The target is the C-terminal domain of a bacterial DNA mimic protein, DMP19. The site treated here is chemically mixed. Three tryptophans (W12, W19, W50) and a histidine (H49) offer flat, partly greasy surfaces. Around them lie basic residues (R6, K9, K16, R56, R110), acidic ones (E54, D131, D135) and many polar or glycine positions. A binder has to cover the aromatic rings without stranding the charges beside them. Every structure and outcome below is a model's opinion of the interface, not a laboratory measurement.

Target sequence: MADGERPGKRYWSVVKPIWGAISICDGPDEFLQQFRLVPPATGHLFAAHWCQSEVRNGGLRQFFSNSTGVLAPEALVGFRAIGLAEWYDVLAEAMRFFGNPYPRNQSIRRRLLADYDRLQEKAEYPFSTLDDRFDAWLHSEPDRWERVADGFADGQQS

The binder was a 63-residue helical miniprotein. The model did not place the starting sequence on the target with any confidence, so its contacts could not be read. Each mutant was compared with the parent sequence, meaning the best design up to that point.

Starting binder: MRRRKFSKEEIEELKEELREYLKTGKLPENMEKFVRKVIEEGDEDQLSFWLKQVRYWMEYLRD

Here is the predicted structure of the unmutated complex.
């Protein structure tokens, strides 16, 4: 009863069944092989969920440094599909730090971040303005991500 | 949004909480595998993030 209207519950019900089926921890080949087997809408929510959760926890740097960064391209597509234009723009800009093609290998991303830290006096965090934009969107309304994600999930049922 | 740095004591508290969740046997296999690795080898960012994910999972199991 009390949980039936919790923001985020509906999008979670879409991703929960495949939560154990897609690994973000075993490298790009495992991830891509598993990710492409799920329905597109489910994949969009899965990738968007992992990305926003990491960014909310420790910012873009944490997202890219952790194994979760393997799915940045899918999160980018997911943000567009869900209608999250500001988060799409933030993530797309942040991904340019890593070059083209985007390195799905975690060790490469960690090396690039470590090289940046080593070369910068009082290491200027490369994503600070982008983190601010992410946060500004998120905090403009209560539970904004959860409500938008729920709305996307609801739209897919029809 | 960006979490603050944790003290060494807080880091050990994060690891302890993760160990307790592992003991429940309720984590999905892929989550359990990485949580064990993060407890052993993870830095502060990995510990913080995976504790958040485990808490989300455990909260939804309640339903």
């Amino acid at each position: 009863m009390a949980d039936g209207e919790r923001p985020g519950k509906r999008y979670w019900s879409v991703v929960k069944p495949i939560w154990g089926a897609i690994s973000i921890c075993d490298g790009p080949d495992e991830f891509l092989q598993q990710f492409r087997l799920v329905p597109p809408a489910t994949g969009h929510l899965f990738a968007a969920h992992w990305c926003q959760s990491e960014v909310r926890n420790g910012g873009l740097r944490q997202f890219f440094s952790n194994s979760t960064g393997v799915l940045a391209p899918e999160a980018l597509v997911g943000f567009r599909a869900i209608g999250l234009a500001e988060w799409y723009d933030v993530l797309a800009e942040a991904m340019r730090f890593f070059g083209n093609p985007y390195p799905r290998n975690q060790s490469i991303r960690r090396r690039l971040l470590a090289d940046y830290d080593r070369l910068q006096e009082k290491a200027e965090y490369p994503f600070s303005t982008l983190d601010d934009r992410f946060d500004a969107w998120l905090h403009s309304e209560p539970d904004r991500w959860e409500r938008v994600a729920d709305g996307f999930a609801d739209g897919q049922q029809s | 949004m960006r979490r603050r740095k944790f003290s060494k004591e807080e880091i050990e508290e994060l690891k302890e909480e993760l160990r307790e969740y592992l003991k429940t046997g309720k984590l999905p296999e892929n989550m359990e595998k990485f949580v064990r690795k993060v407890i052993e080898e993870g830095d502060e960012d990995q510990l913080s993030f995976w504790l958040k994910q485990v808490r989300y999972w455990m909260e939804y199991l309640r339903d």

## Trial 1: W50H, V54A

These two replacements on binder helix 3 left predicted affinity essentially unchanged, and the parent sequence stayed in place. W50H exchanged a large aromatic side chain for a smaller, more polar one, while V54A trimmed a greasy side chain to a methyl group. Neither parent nor mutant had a trustworthy placement, so no contact could be tied to the result.

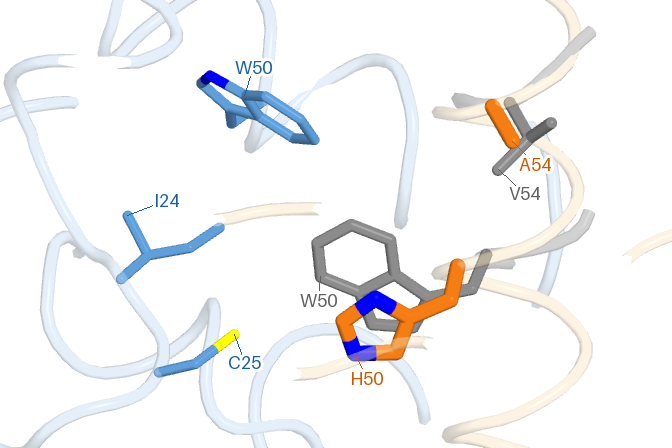
Close-up of W50H and V54A, with the old side chains in gray, the new ones in orange and target residues I24, C25 and W50 in blue. Only one of the repeated predictions is pictured each time, with dashes for its possible hydrogen bonds; the text counts only contacts that most of the models share.

## Trial 2: R3W, M31R, K33D, R62T

This mutant, with changes in both terminal loops (3 and 62) and helix 2 (31 and 33), was predicted to bind worse than the parent sequence, which was kept. R3W and R62T removed positive charges, M31R added one, and K33D reversed one. That is a large reshuffling of charge, but without a dependable placement on either side the contacts could not show which replacement mattered.

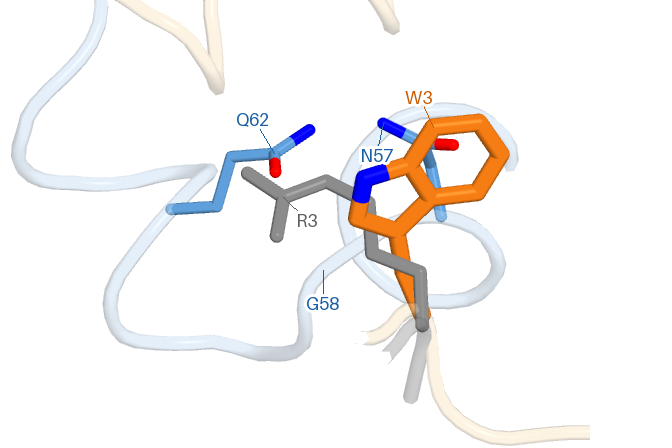
Close-up of R3W near target residues N57, G58 and Q62.

## Trial 3: R3K, Y56T, W57F

Computed binding stayed level with these three replacements, and the parent sequence was retained. R3K was conservative, keeping the positive charge in the N-terminal loop. On helix 3, Y56T gave up an aromatic ring, whereas W57F kept one but made it smaller. The model still offered no reliable interface, so the lack of change says little about how these side chains would behave once docked.

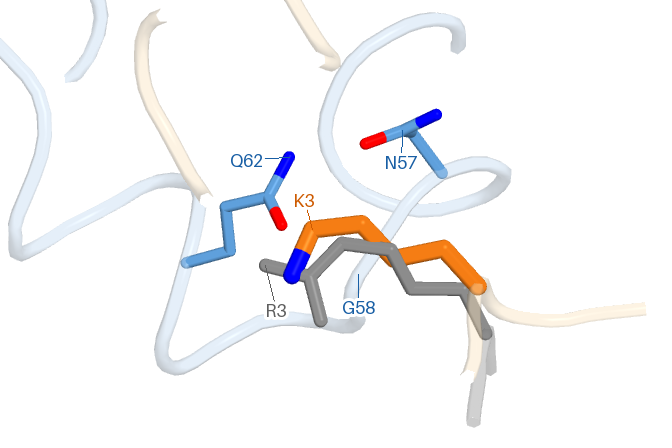
Close-up of R3K near target residues N57, G58 and Q62.

## Trial 4: F49Y, Y60P, R62K

The predicted effect was negative, so the parent sequence carried on. F49Y added a hydroxyl to an aromatic ring on helix 3, and R62K preserved the charge in the C-terminal loop. Y60P was the most drastic replacement: proline often disrupts helices, and position 60 lies in helix 3. That may have contributed, but no readable contacts were available to confirm it.

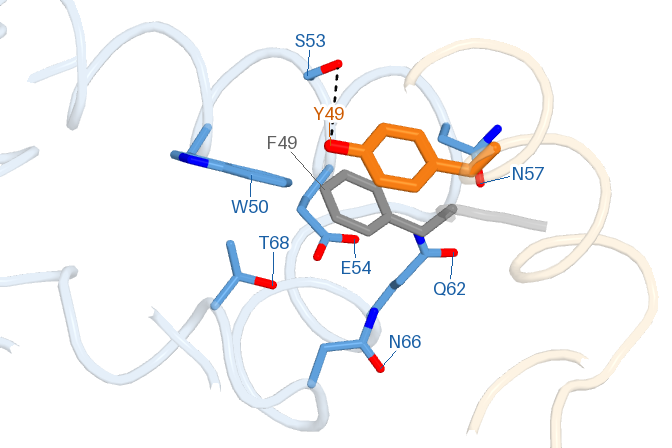
Close-up of F49Y near target residues W50, S53, E54, N57, Q62, N66 and T68.

## Trial 5: N30I, Q46E, F49I

Predicted affinity rose by a large margin, and this mutant became the parent sequence. The model now placed the binder confidently. I30, on helix 2, lay against target G20 and S23. On helix 3, E46 formed a salt bridge with target R110, and I49 nestled against target S53, E54 and N57. Glutamate's negative charge suits an arginine, which probably helped, but the three replacements arrived together and their shares are unknown.

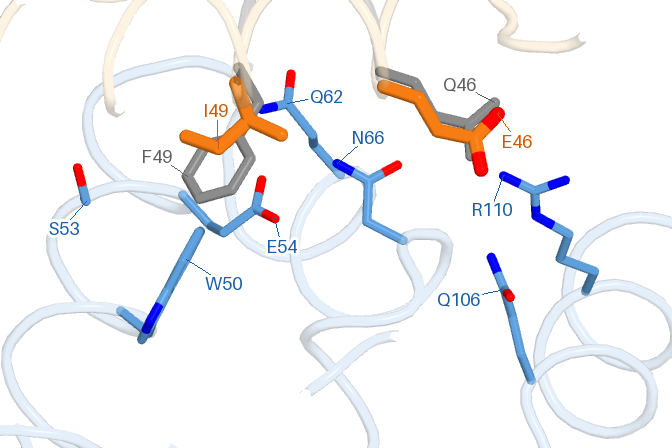
Close-up of F49I and Q46E near target residues W50, S53, E54, Q62, N66, Q106 and R110.

## Trial 6: E46M, Y56W, L61I

These replacements were predicted to destabilize the complex severely, and the parent sequence was kept. In the parent, E46 paired with target R110, Y56 covered target W12 and H49, and L61 only grazed target K16. The mutant lost its confident placement altogether. Methionine carries no charge to pair with R110, a likely part of the problem, though the larger ring of Y56W was not tested separately.

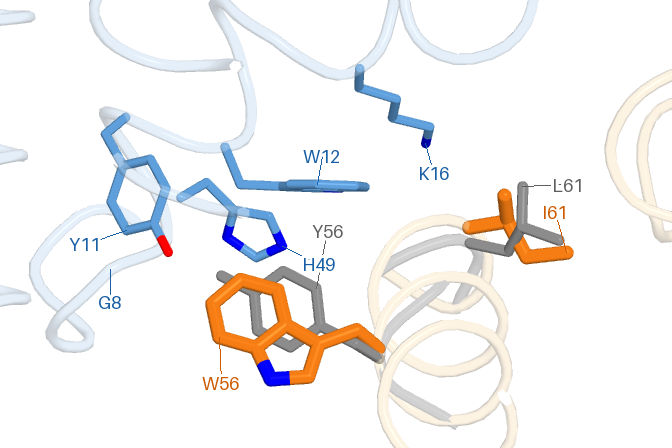
Close-up of Y56W and L61I, laid onto the earlier design's pose, near target residues G8, Y11, W12, K16 and H49.

## Trial 7: R3K, D45E, L61Y

This mutant was predicted to bind far worse, leaving the parent sequence unchanged. Before the replacements, binder R3 sat against target N57, shared a backbone-to-backbone hydrogen bond with it, and reached target Q62 with another hydrogen bond. D45, on helix 3, rested against Q62, and its backbone bonded to target N66. L61 had little contact to lose, so R3K or D45E seems the likelier source of trouble. With the confident placement gone, the two could not be separated.

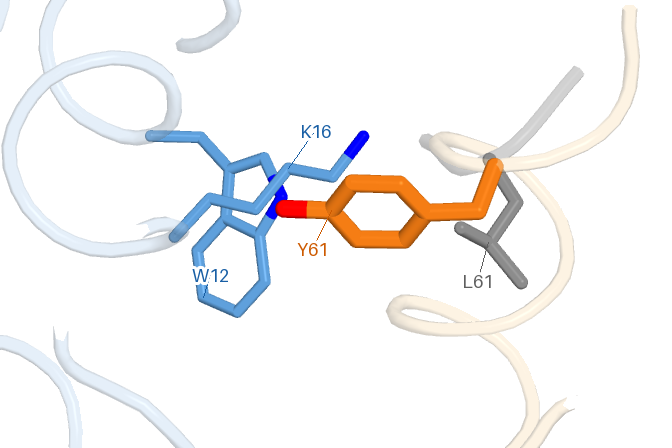
Close-up of L61Y, laid onto the earlier design's pose, near target residues W12 and K16.

## Trial 8: I30Q, I49F, W50Y, Q53H

Computed binding went down sharply, and the parent sequence survived. I30 had covered target G20 and S23, I49 had lain along target S53, E54 and N57, and the binder's W50 had met target C25 and W50. Q53 had hydrogen-bonded to target H49 and S53 while resting on target W50. None of this remained readable in the mutant. I30Q put a polar side chain where a greasy one had fitted, which may have hurt, but all four positions changed at once.

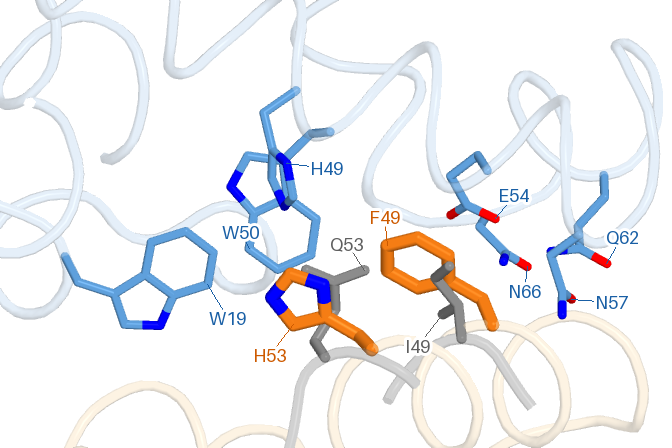
Close-up of I49F and Q53H near target residues W19, H49, W50, E54, N57, Q62 and N66.

## Trial 9: F34Q, Y60H

This pair was predicted to stabilize the complex strongly, and the mutant became the new parent sequence. F34, on helix 2, had covered target S23, C25 and D26. Q34 kept the first two and added hydrogen bonds to the backbone of target I24 and C25. Y60H, on helix 3, gave up contact with target K9 and W12, along with a backbone hydrogen bond to K16, and met target R6 instead. Glutamine's ability to hydrogen-bond to exposed backbone probably helped, but Y60H was never tested apart from it.

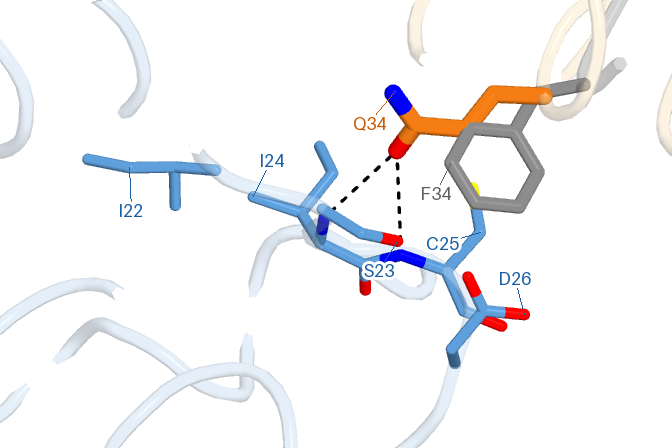
Close-up of F34Q near target residues I22, S23, I24, C25 and D26.

## Trial 10: D43E, E46Y, Q53N, D63M

The predicted effect was strongly negative, and the parent sequence was kept. D43E preserved a salt bridge with target R110 from the loop before helix 3. E46Y kept its contacts with target N66, S67 and Q106 but lost its own salt bridge with R110. Q53N stayed against target W19 and W50 but left W12, and D63M broke a salt bridge with target K16. Tyrosine's missing negative charge at position 46 may explain part of the fall.

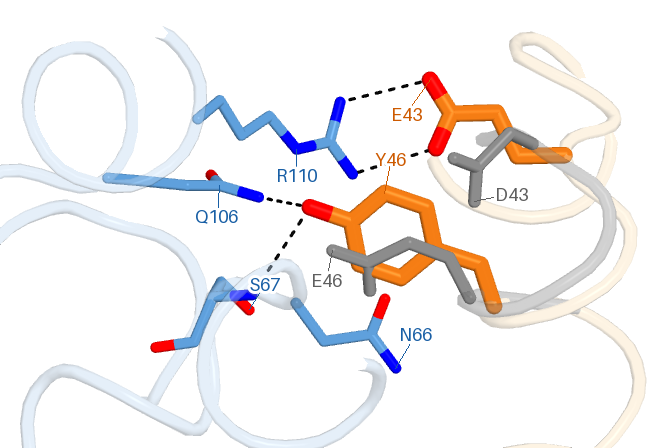
Close-up of E46Y and D43E near target residues N66, S67, Q106 and R110.

## Trial 11: R2E, R3Y, I30G

Predicted affinity fell heavily, so the parent sequence remained. R2, in the N-terminal loop, had formed salt bridges with target D131 and D135; E2 had no lasting contact, and neither did Y3. I30G stripped away the side chain that had covered target G20, A21 and S23. The binder also moved on the target. Putting a negative charge near two aspartates was probably unfavorable, though the other two replacements clouded the comparison.

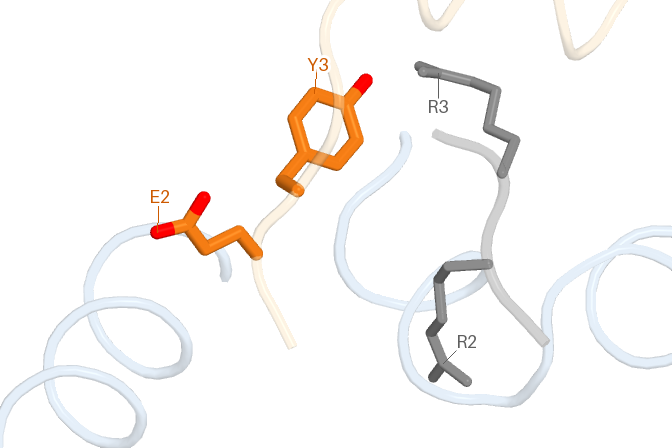
Close-up of R2E and R3Y, with the old binder laid onto the new pose and no target residue close enough to be drawn.

## Trial 12: D45Y, Y56F

This helix 3 pair was predicted to bind worse, and the parent sequence was not replaced. Y45 kept both of D45's interactions, lying against target Q62 and making a backbone hydrogen bond to N66. F56 still covered target W12 and additionally met H49. Elsewhere, R2 and R3 lost contacts with target N57. Those contacts do not clearly explain the drop, and neither replacement was tried alone.

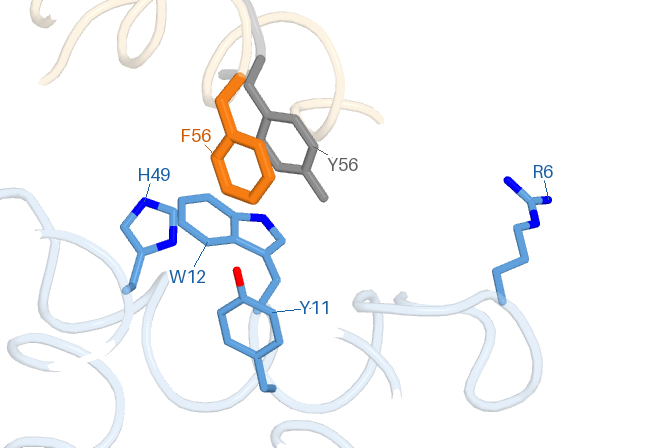
Close-up of Y56F near target residues R6, Y11, W12 and H49.

## Trial 13: I30V, E46T, L61A, R62N

Computed binding went down, and the parent sequence held its place. I30V lost contact with target A21 but kept G20 and S23. E46T was the larger loss: interactions with target S67, Q106 and R110 disappeared, leaving a hydrogen bond to N66. L61A no longer covered target W12, though its backbone still bonded to K16, and position 62 remained marginal. Threonine is short and uncharged, so it could not replace glutamate's pairing with R110, a plausible contributor.

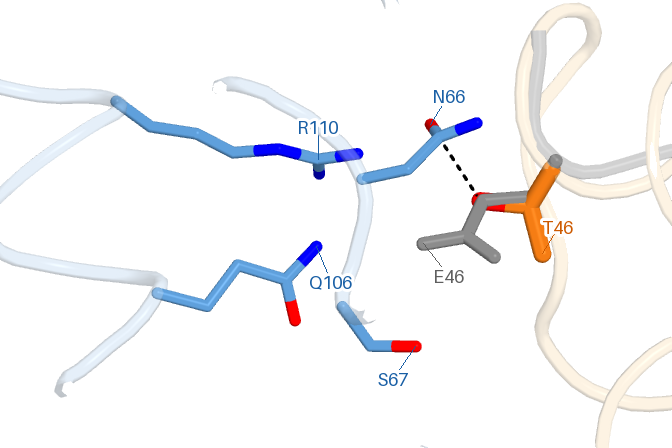
Close-up of E46T near target residues N66, S67, Q106 and R110.

## Trial 14: W50H, Q53E, Y56F, R62D

This mutant was predicted to bind better, by a clear but not dramatic step, and became the parent sequence. H50 mostly withdrew from target I24, C25 and W50. E53 lay among target W19, H49 and W50 and hydrogen-bonded to H49 and S53, while F56 covered target W12 and H49. D62 stayed peripheral, and the neighboring D63 formed a salt bridge with target R6. An acidic side chain beside H49 may be favorable, but the four replacements were not separated.

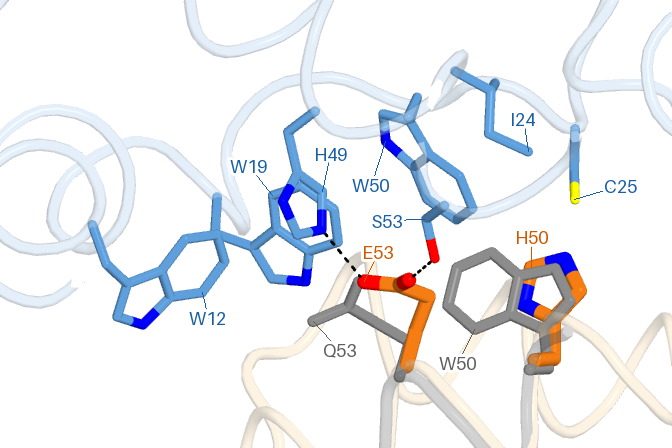
Close-up of Q53E and W50H near target residues W12, W19, I24, C25, H49, W50 and S53.

## Trial 15: D45N, E46Q, E53Q

Replacing three acids on helix 3 with their neutral amide counterparts was predicted to destabilize the complex, and the parent sequence stayed. N45 shifted its contacts to target N66 and S67. Q46 lost its whole network around N66, S67, Q106 and R110 and met target C25 instead. Q53 gave up H49 and S53 for hydrogen bonds with W19. The binder also moved. Losing negative charge opposite R110 is a reasonable partial explanation.

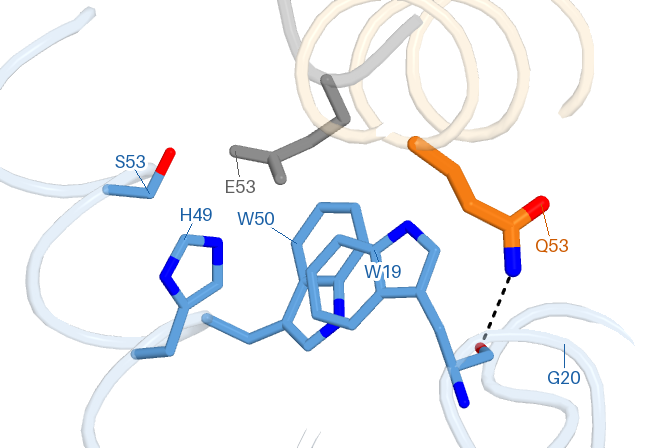
Close-up of E53Q near target residues W19, G20, H49, W50 and S53.

## Trial 16: M1W, R2K, D43H, K52H

There was no meaningful shift in predicted affinity, so the parent sequence was retained. W1 gained contact with target R61 and Y125. K2 kept the salt bridge with target D135 but lost R2's other contacts. H43 lay against target R110 rather than forming a salt bridge, and H52, on helix 3, kept only a hydrogen bond to target S53. Gains at the N-terminus may have offset losses elsewhere.

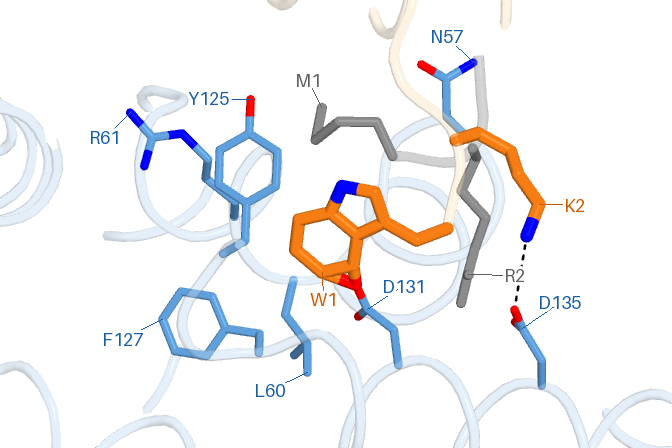
Close-up of R2K and M1W near target residues N57, L60, R61, Y125, F127, D131 and D135.

## Trial 17: L61E, D63F

Predicted affinity held steady with these C-terminal loop replacements, and the parent sequence was unchanged. E61 kept the hydrogen bond to target K16, which came from the binder's backbone rather than its side chain. F63 lost D63's salt bridge with target R6 but spread over R6, G8, K9 and W12. Meanwhile D62 formed its own salt bridge with R6, which may have compensated for the lost charge.

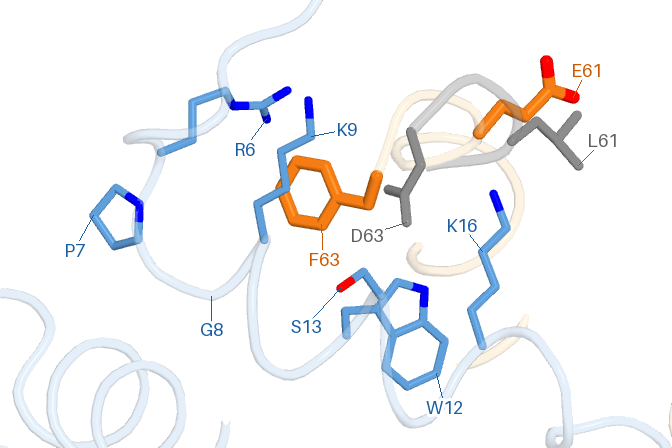
Close-up of D63F and L61E near target residues R6, P7, G8, K9, W12, S13 and K16.

## Trial 18: R2K, R3L, E53R

This mutant was predicted to bind much worse, and the parent sequence was kept. K2 lost the salt bridge with target D135, and L3 exchanged a hydrogen bond to target Q62 for contact with R61. R53 remained near target W19 and W50 but lost H49 and S53. The binder shifted, weakening I30's coverage of target A21 and S23. Reversing the charge at 53 may have contributed, but the loop replacements could have done so too.

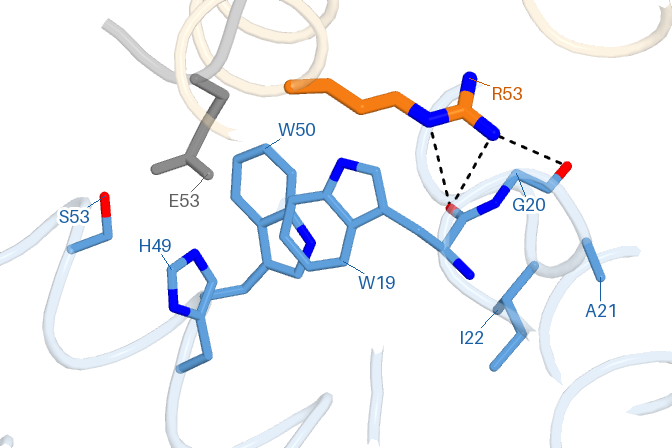
Close-up of E53R near target residues W19, G20, A21, I22, H49, W50 and S53.

## Trial 19: D43S, E46P

The predicted effect was negative, and the parent sequence stood. Both acids facing target R110 were gone: S43 made no durable contact, and P46 touched only target C25. The binder moved, and R2 lost its salt bridge with target D135. Since D43H had already removed one of these acids without a predicted penalty, the loss of E46 is the stronger suspect, although E46P was not tested alone.

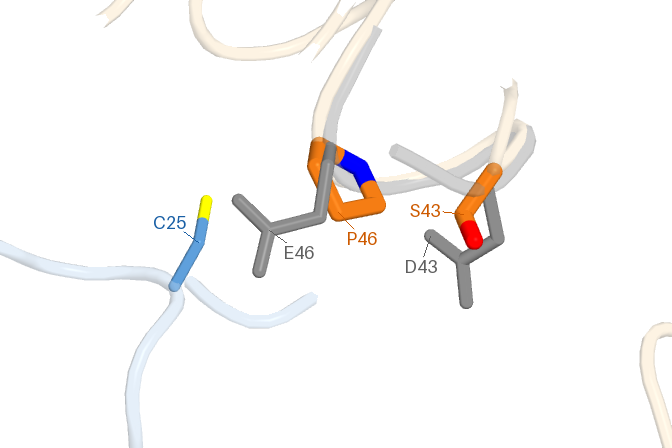
Close-up of E46P and D43S, with the old binder laid onto the new pose, near target residue C25.

## Final design

The best design was the mutant from trial 14, predicted to bind far better than the starting sequence and placed confidently by the model.

Final binder: MRRRKFSKEEIEELKEELREYLKTGKLPEIMEKQVRKVIEEGDEDELSIHLKEVRFWMEHLDD

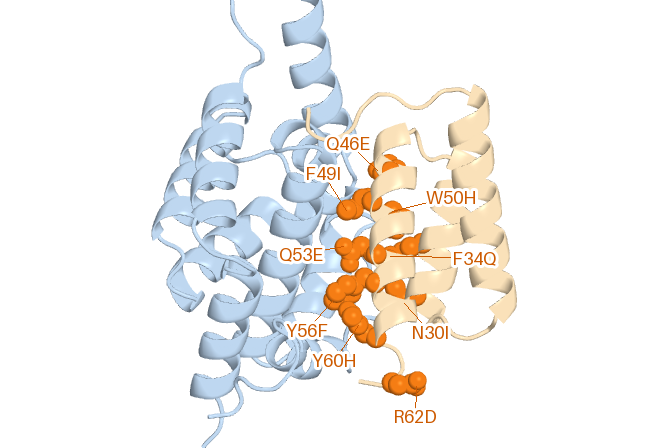
The whole final complex, with the target in pale blue, the binder in pale orange and the side chains that differ from the start as orange spheres.

## What this target wants from a binder

The predictions favor an acid at binder position 46, where glutamate meets target R110, N66, S67 and Q106. Methionine, tyrosine, threonine, glutamine and proline all appeared in mutants predicted to be worse. Every one came with other replacements, so the pattern is consistent rather than proven.

Position 53 lies among target W19, H49 and W50. Glutamate is favored there, while asparagine, histidine, glutamine and arginine all came in losing combinations. Nearby, an aromatic side chain at 56 covers target W12 and H49. Phenylalanine is in the best design, but its advantage over tyrosine was not isolated. W57 also lies against W12 and W19.

On helix 2, position 30 favors a greasy side chain with isoleucine's bulk against target G20, A21 and S23; glutamine, glycine and valine all sat in worse mutants. Position 34 favors glutamine, which can hydrogen-bond to the target's backbone. Isoleucine at 49 suits the surface around target S53, E54 and N57, and aspartate at 45 is the safer choice beside Q62 and N66.

In the N-terminal loop, a positive charge at 2 suits target D131 and D135, so an acid there is best avoided. Lysine gave mixed results, in different combinations. The C-terminal loop looks more forgiving: L61E with D63F cost nothing in the predictions, perhaps because position 61 bonds through its backbone.

Overall, the predictions favor keeping acids near R110 and H49, greasy or aromatic side chains over the glycine-rich and tryptophan surfaces, and a base near the aspartates. Single replacements would be needed to settle how much each position contributes.